# Mutating a minibinder against the MATH domain of Speckle-type POZ protein-like

The target is the MATH domain of Speckle-type POZ protein-like from Xenopus laevis. The site is a stretch of β-strands and adjoining loops, where aromatic side chains lie among charged ones.

Target sequence: KFSYMWTINNFSFCREETGEVLKSSSFSSGPNDKLKWCLRVNPKGLDDESKDYLSLYLLLVSCPKNEVRAKFKFSLLNSKNEETKAMESQRAYRFVQGKDWGFKKYIRRDFLLDEANGLLPDDKLTLYCEV

The starting minibinder, 82 residues long: NEEEEIEKLVDKLFDFFSLDDEELDEEEGDKIFSEILEKAKKSKERLNKFLNELEGFDKPSTSSEKASKLIEKFLRVLRKLQ

Predicted structure:
């Protein structure tokens, strides 16, 4: 239906500890769309179990109705601007205002930070979300 | 039939996990889970199906602590029944 691209600059300098979060700007499918979403990322994981991973979530920021059901897909854009490391929700999940869904162990930090994998061109992490 | 009843209860449980922490009443979650177990208790095949569905639901997760803790609790119960 629609997508959002979030580029985090200077990713190797992120100082967030396990459990700390970065939030993207709000986005919607268009200027008249009343549903507002954002992305949340935990650069060092949501908790101790995921501390070696980046956690990534889709958050419903505001909704004129009491719920939204949505499928979602995350991917990264590599140095060639190609989608890689896609994970998708296989089914629709129920969102209410303030609720998120995502992947606690989206990608290992050591894999992401390895320059040979081409996921941090110019130290920029580009996340891509389709809803 | 009994299979359809279990499926509806599982859907109800997954909808329950989508509630805000403020609305997520753990006793209500426990009731739904117990009803699923009661209907599936005599069939290892149905218990395994429920376990697989709950593990699959946990693959995408929420950052909500209440829902995550409750899912973990239910998984521990189901795994012990193996």
């Amino acid at each position: 239906k629609f997508s959002y691209m979030w580029t985090i600059n200077n990713f190797s300098f992120c100082r967030e500890e396990t459990g700390e979060v970065l939030k993207s700007s709000s986005f919607s499918s268009g200027p008249n769309d009343k549903l507002k979403w954002c992305l949340r990322v935990n650069p060092k994981g949501l908790d101790d179990e995921s501390k070696d991973y980046l956690s990534l979530y889709l958050l419903l920021v505001s909704c004129p109705k009491n719920e939204v059901r949505a499928k979602f897909k995350f991917s990264l854009l590599n140095s060639k601007n190609e989608e890689t490391k896609a994970m998708e929700s296989q089914r629709a999940y129920r969102f209410v205002q303030g609720k998120d869904w995502g992947f606690k162990k989206y990608i290992r930090r050591d894999f992401l930070l390895d320059e040979a994998n081409g996921l941090l061109p110019d130290d920029k992490l580009t996340l891509y979300c389709e809803v | 039939n009994e299979e359809e009843e279990i499926e509806k209860l599982v859907d109800k449980l997954f909808d329950f996990f989508s509630l805000d922490d403020e609305e997520l009443d753990e006793e209500e979650g426990d009731k739904i889970f117990s009803e699923i177990l009661e209907k599936a208790k005599k069939s290892k095949e149905r218990l395994n199906k429920f376990l697989n569905e709950l593990e699959g639901f946990d693959k995408p997760s929420t950052s909500s602590e209440k829902a995550s803790k409750l899912i973990e609790k239910f998984l521990r119960v189901l795994r012990k029944l193996q």

Structures and outcomes alike are computed, so each verdict rests on how a predicted interface scores and none on an experiment. Each mutant is made from the baseline, the best design so far.

## 1. P to L at position 60

Binder P60 lies in a loop and has no assignable contacts, because the starting design does not dock convincingly. With leucine, the score is about the same. The placement stays uncertain, and the start remains the baseline.

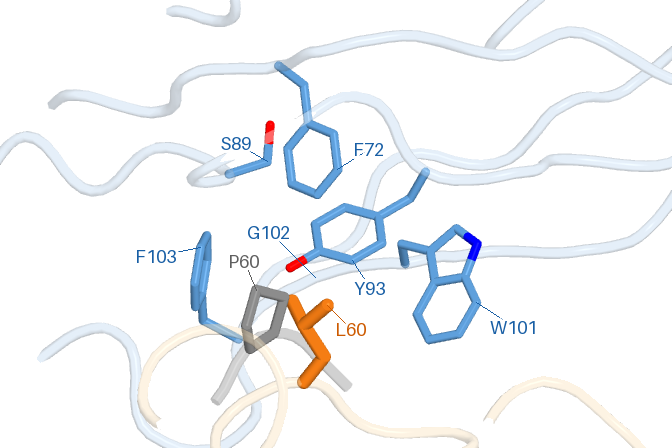
P to L at position 60, with the old side chain gray, the new one orange, and target residues including F72, Y93 and W101 blue. These views use one predicted model apiece and draw its polar contacts as dashes; the text goes by what most predictions agree on, which may be fewer bonds.

## 2. D to E at position 15, T to L at position 62

Neither D15, in the binder's first helix, nor T62, in its loop, has a defined partner yet. This mutant fares as poorly in silico as the baseline. It still lacks a reliable binding mode, and neither mutation is kept.

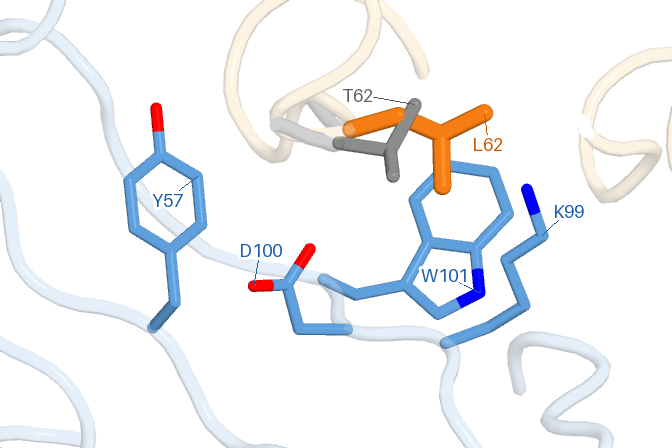
T to L at position 62, with target Y57, K99, D100 and W101.

## 3. T to M at position 62

The same loop threonine now changes alone. The result is equally poor by the score. A long, flexible hydrophobic side chain does not settle the docking, and the baseline stands.

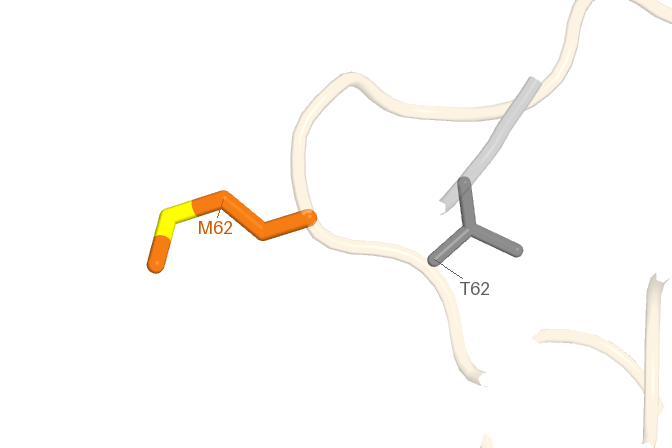
T to M at position 62, with the old binder overlaid on the new pose and no target residue near enough to draw.

## 4. E to K at position 35, T to P at position 62

This mutant reverses a charge in the second helix and puts proline in the loop, both at positions without established contacts. It is predicted to bind better and becomes the baseline. A defined pose appears, with binder P62 against target W101, while K35 makes no consistent contact. Proline may stiffen the loop while offering its ring to the indole, though this pair alone cannot apportion the credit.

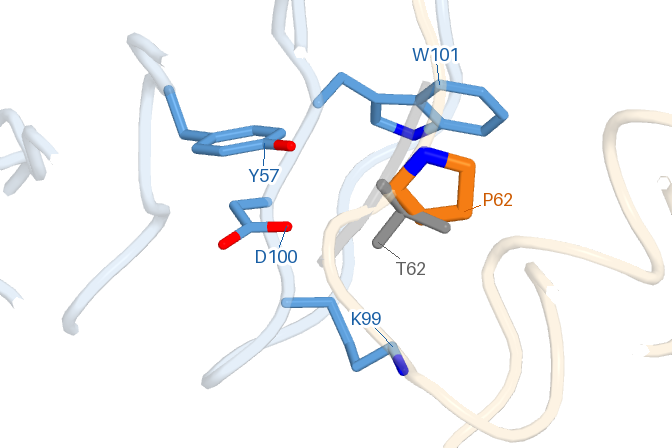
T to P at position 62, with target Y57, K99, D100 and W101.

## 5. F to I at position 57

The binder's loop residue F57 rests on target M87. Swapping in isoleucine leaves predicted binding essentially unchanged, so phenylalanine stays. I57 only grazes target M87 and F103. Backbone hydrogen bonds to target R94 and K99 disappear while packing on K99 and W101 is gained, and these changes may offset each other.

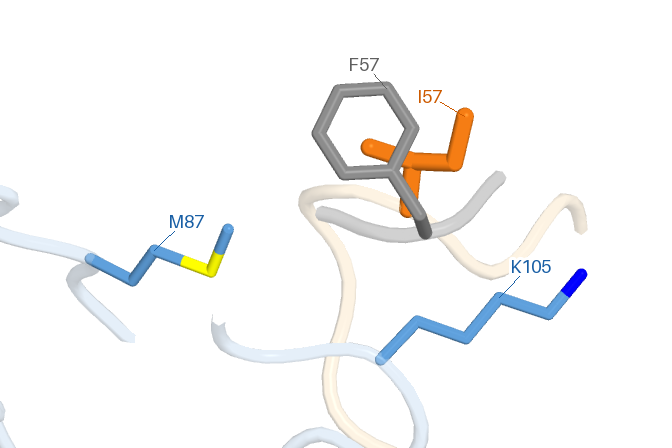
F to I at position 57, with target M87 and K105.

## 6. P to T at position 60

In the docked baseline, binder P60 nestles among target F72, S89, Y93 and F103. Threonine scores about level and is not adopted. The pose shifts, with T60 touching Y93 and F103, hydrogen bonding to Y93 and pairing its backbone with target G102. A small residue can apparently make up for lost packing with polar contacts.

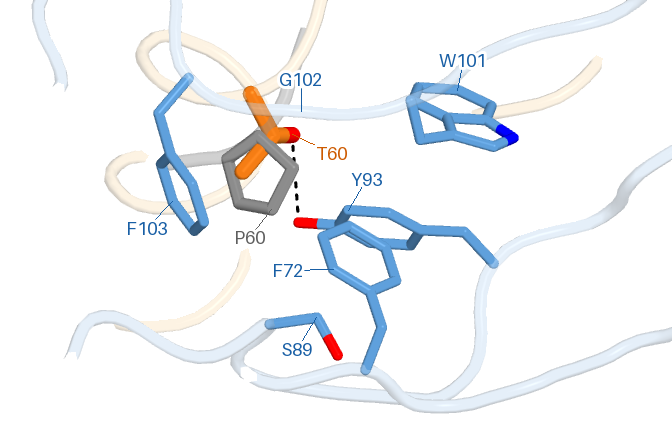
P to T at position 60, with target F72, S89, Y93, G102 and F103.

## 7. D to W at position 21

Binder D21, in the loop after the first helix, forms a salt bridge with target K99. The tryptophan mutant underperforms in silico and is dropped. It can no longer be placed with confidence, plausibly because a bulky neutral ring cannot replace the charge pair.

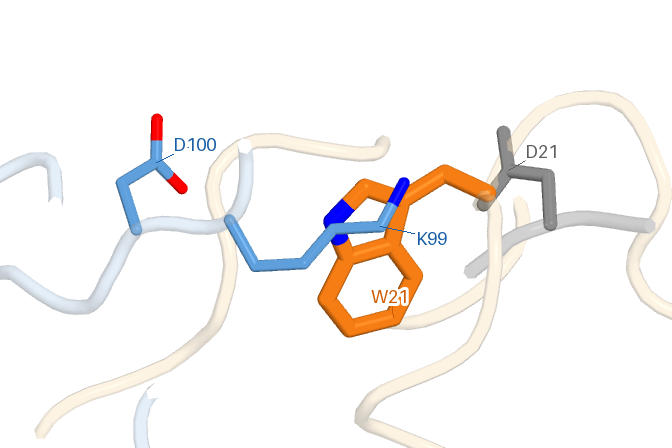
D to W at position 21, with target K99 and D100.

## 8. P to L at position 62

Here leucine replaces the binder proline that lies against target W101. The mutation is computed to be unfavorable, and the defined pose is lost. Binder K35 is still present, so it is not sufficient on its own. Since threonine, leucine and methionine have all left the binder unplaced, proline's constrained ring probably matters more than hydrophobicity. P62 stays.

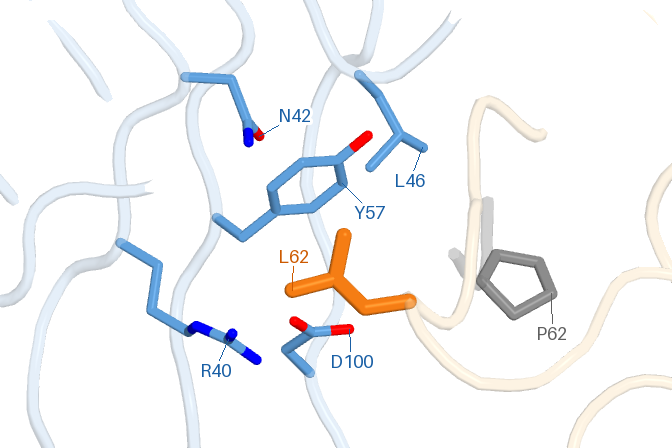
P to L at position 62, with the old binder overlaid on the new pose, beside target R40, L46, Y57 and D100.

## 9. S to E at position 18

S18, on the binder's first helix, hydrogen bonds to target R94 and touches both R94 and W101. Glutamate is predicted to diminish binding and is discarded. No dependable pose remains. An acid beside arginine looks attractive, but the longer side chain may not fit where serine does.

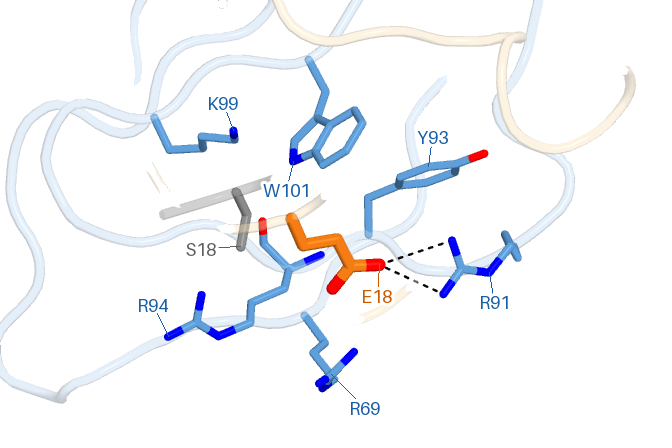
S to E at position 18, with target residues including R94 and W101.

## 10. E to D at position 53

Binder E53 sits in the third helix, with no persistent target contact. The shorter acid is superior by the score, and this mutant becomes the baseline. D53 has no steady partner either. Elsewhere, binder P60 gains contact with target W101 and G102, and binder D11 with target R91, while S18 loses its packing against target R94. The effect seems indirect, and the contacts do not reveal its cause.

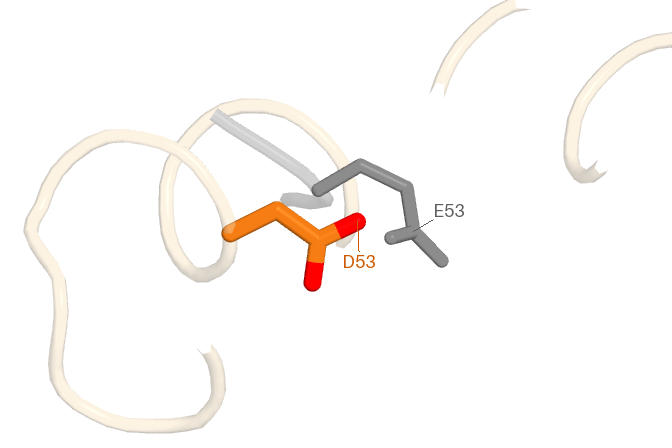
E to D at position 53, with no target residue near enough to draw.

## 11. P to L at position 60

Binder P60 is now enclosed by target F72, S89, Y93, W101, G102 and F103. On this baseline, leucine is predicted to bind far worse and is rejected. It reaches the same residues except G102, and binder D11 loses its packing on target R91, although other packing appears. The pocket probably accommodates the extra bulk poorly. In the first mutant, the same mutation presumably had no settled interface to spoil.

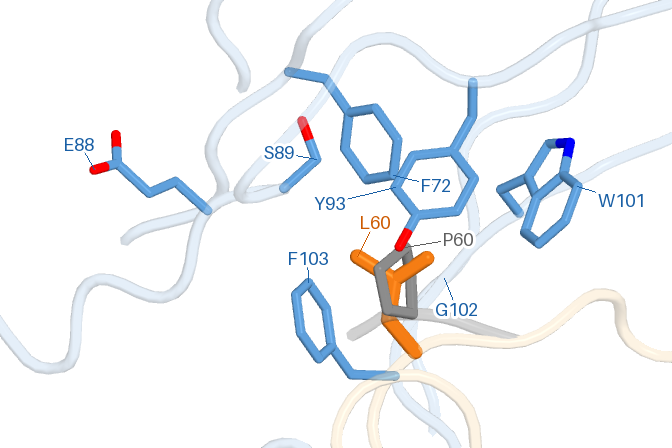
P to L at position 60, with target F72, S89, Y93, W101, G102 and F103.

## 12. S to Q at position 63

The binder's loop residue S63 touches target L46 and Y57 and hydrogen bonds to D100, with the backbone also taking part. Glutamine is markedly inferior by the score, so serine is retained. The docking becomes uncertain, suggesting that a longer polar group cannot reproduce serine's close fit.

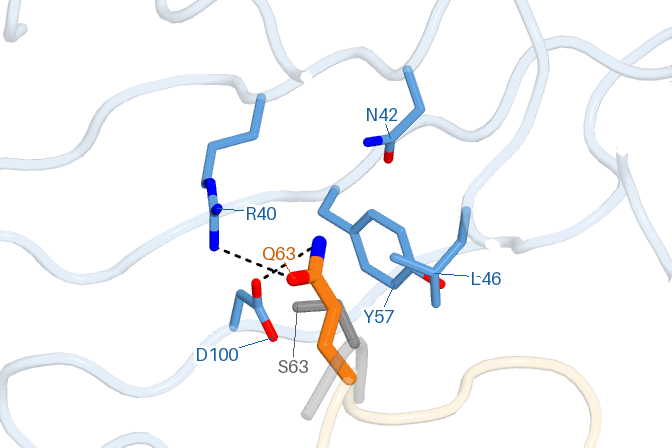
S to Q at position 63, with target L46, Y57 and D100.

## 13. P to I at position 60

Isoleucine now takes the place of binder P60 in the target's aromatic pocket. It underperforms badly in silico and is not kept. I60 touches everything proline did, while the first helix gains contacts with target R94 and loses some with R91 and W101. The contacts alone do not explain so large a drop. Threonine, also β-branched, was tolerated on the previous baseline, so size is a likelier cause than branching.

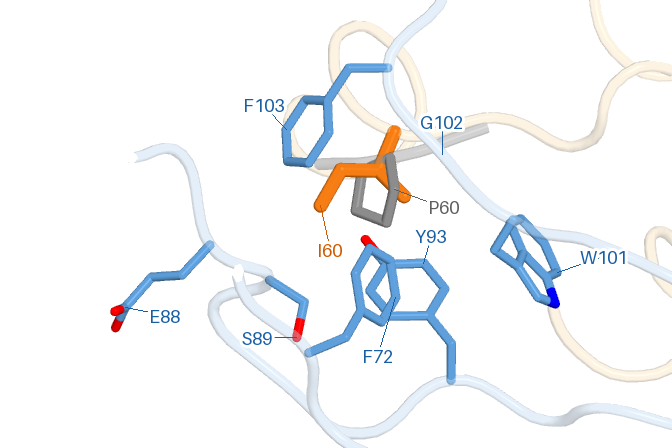
P to I at position 60, with target F72, S89, Y93, W101, G102 and F103.

## 14. D to W at position 15, K to V at position 59

Binder D15 makes a salt bridge with target R69 and a backbone hydrogen bond with R94, while the binder's loop residue K59 sits near the like charge of target R91. Together the mutations are predicted to diminish binding, and the baseline holds. W15 leans on R94, and V59 only brushes target Y93, G102 and F103. Losing the salt bridge may outweigh any relief of repulsion, but the two effects are not separated.

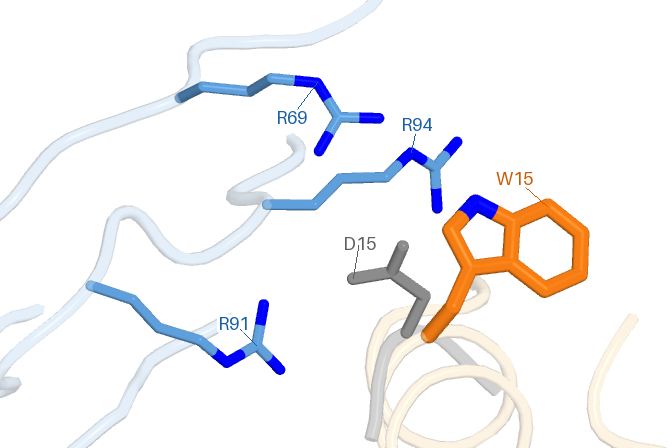
D to W at position 15, with target R69, R91 and R94.

## 15. S to L at position 61

Binder S61, between the loop's two prolines, hydrogen bonds to target G102, backbone to backbone. Leucine is predicted to boost binding and joins the baseline. L61 keeps that bond and adds no contact that would explain the gain. It may favor an extended backbone suited to pairing with the target strand.

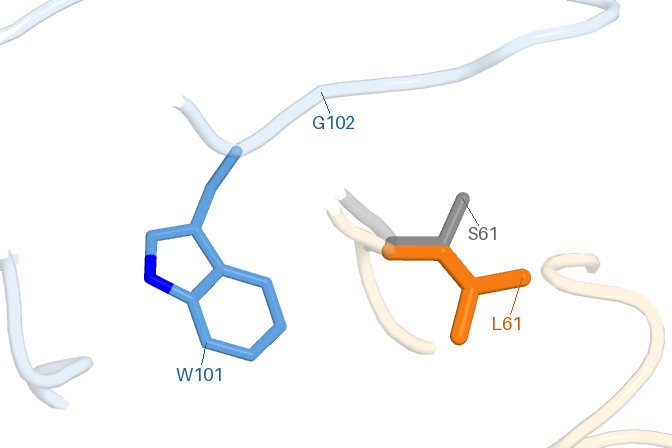
S to L at position 61, with target W101 and G102.

## 16. E to K at position 38, P to L at position 60

E38, in the binder's second helix, has no stable partner on the target, whereas P60 still fills the aromatic pocket. The double mutant is computed to be strongly unfavorable and is set aside. It has no trustworthy pose. Leucine is the likely cause, given its effect alone in mutant 11, though K38 may contribute.

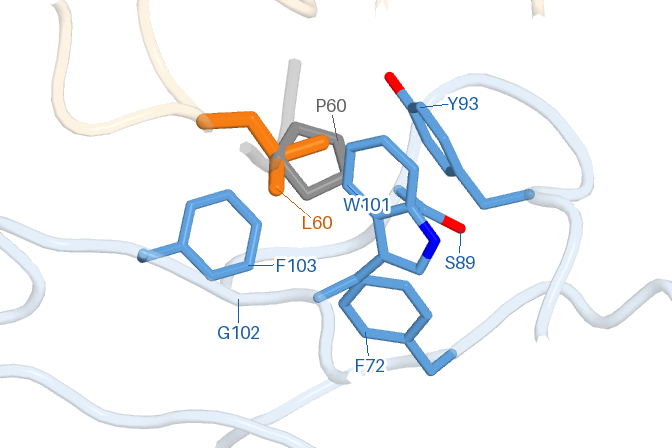
P to L at position 60, with target F72, S89, Y93, W101, G102 and F103.

## The final design and what the target wants

The best design is mutant 15, carrying E to K at position 35, E to D at position 53, S to L at position 61 and T to P at position 62. It is far superior to the start by the score, and its interface is predicted with moderate confidence.

Final sequence: NEEEEIEKLVDKLFDFFSLDDEELDEEEGDKIFSKILEKAKKSKERLNKFLNDLEGFDKPLPSSEKASKLIEKFLRVLRKLQ

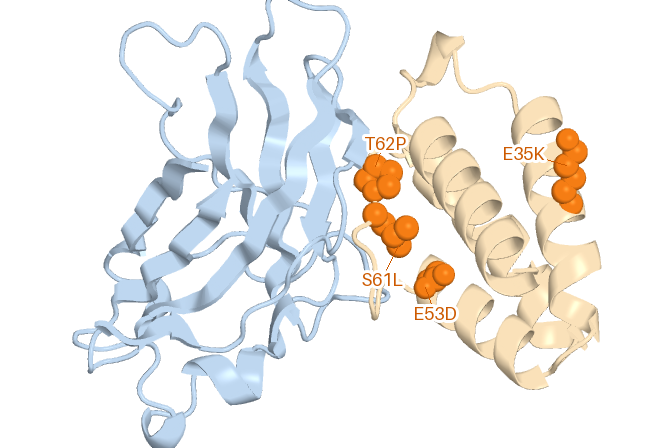
The whole final complex, with the target pale blue, the binder pale orange, and side chains that differ from the start as orange spheres.

The predictions favor a compact binder loop at positions 60 to 63, laid along the target strand from D100 to F103. Position 60 suits a small residue in the aromatic pocket, with proline retained and threonine tolerated earlier. Leucine is preferred to serine at 61, where the backbone pairs with target G102. Proline at 62 meets target W101, and a short serine at 63 bonds to target D100.

On the binder's first helix and the loop after it, the modelled interface uses acids against a basic patch: D11 pairs with target R91, D15 with R69 and R91, and D21 with K99. Binder F14, never mutated here, lies on target Y93 and W101, and the small S18 hydrogen bonds to target R94. Away from the interface, aspartate is favored over glutamate at binder position 53.

The predictions argue against leucine or isoleucine at 60, giving up proline at 62, longer side chains at 18 or 63, and trading a salt-bridging acid for aromatic bulk.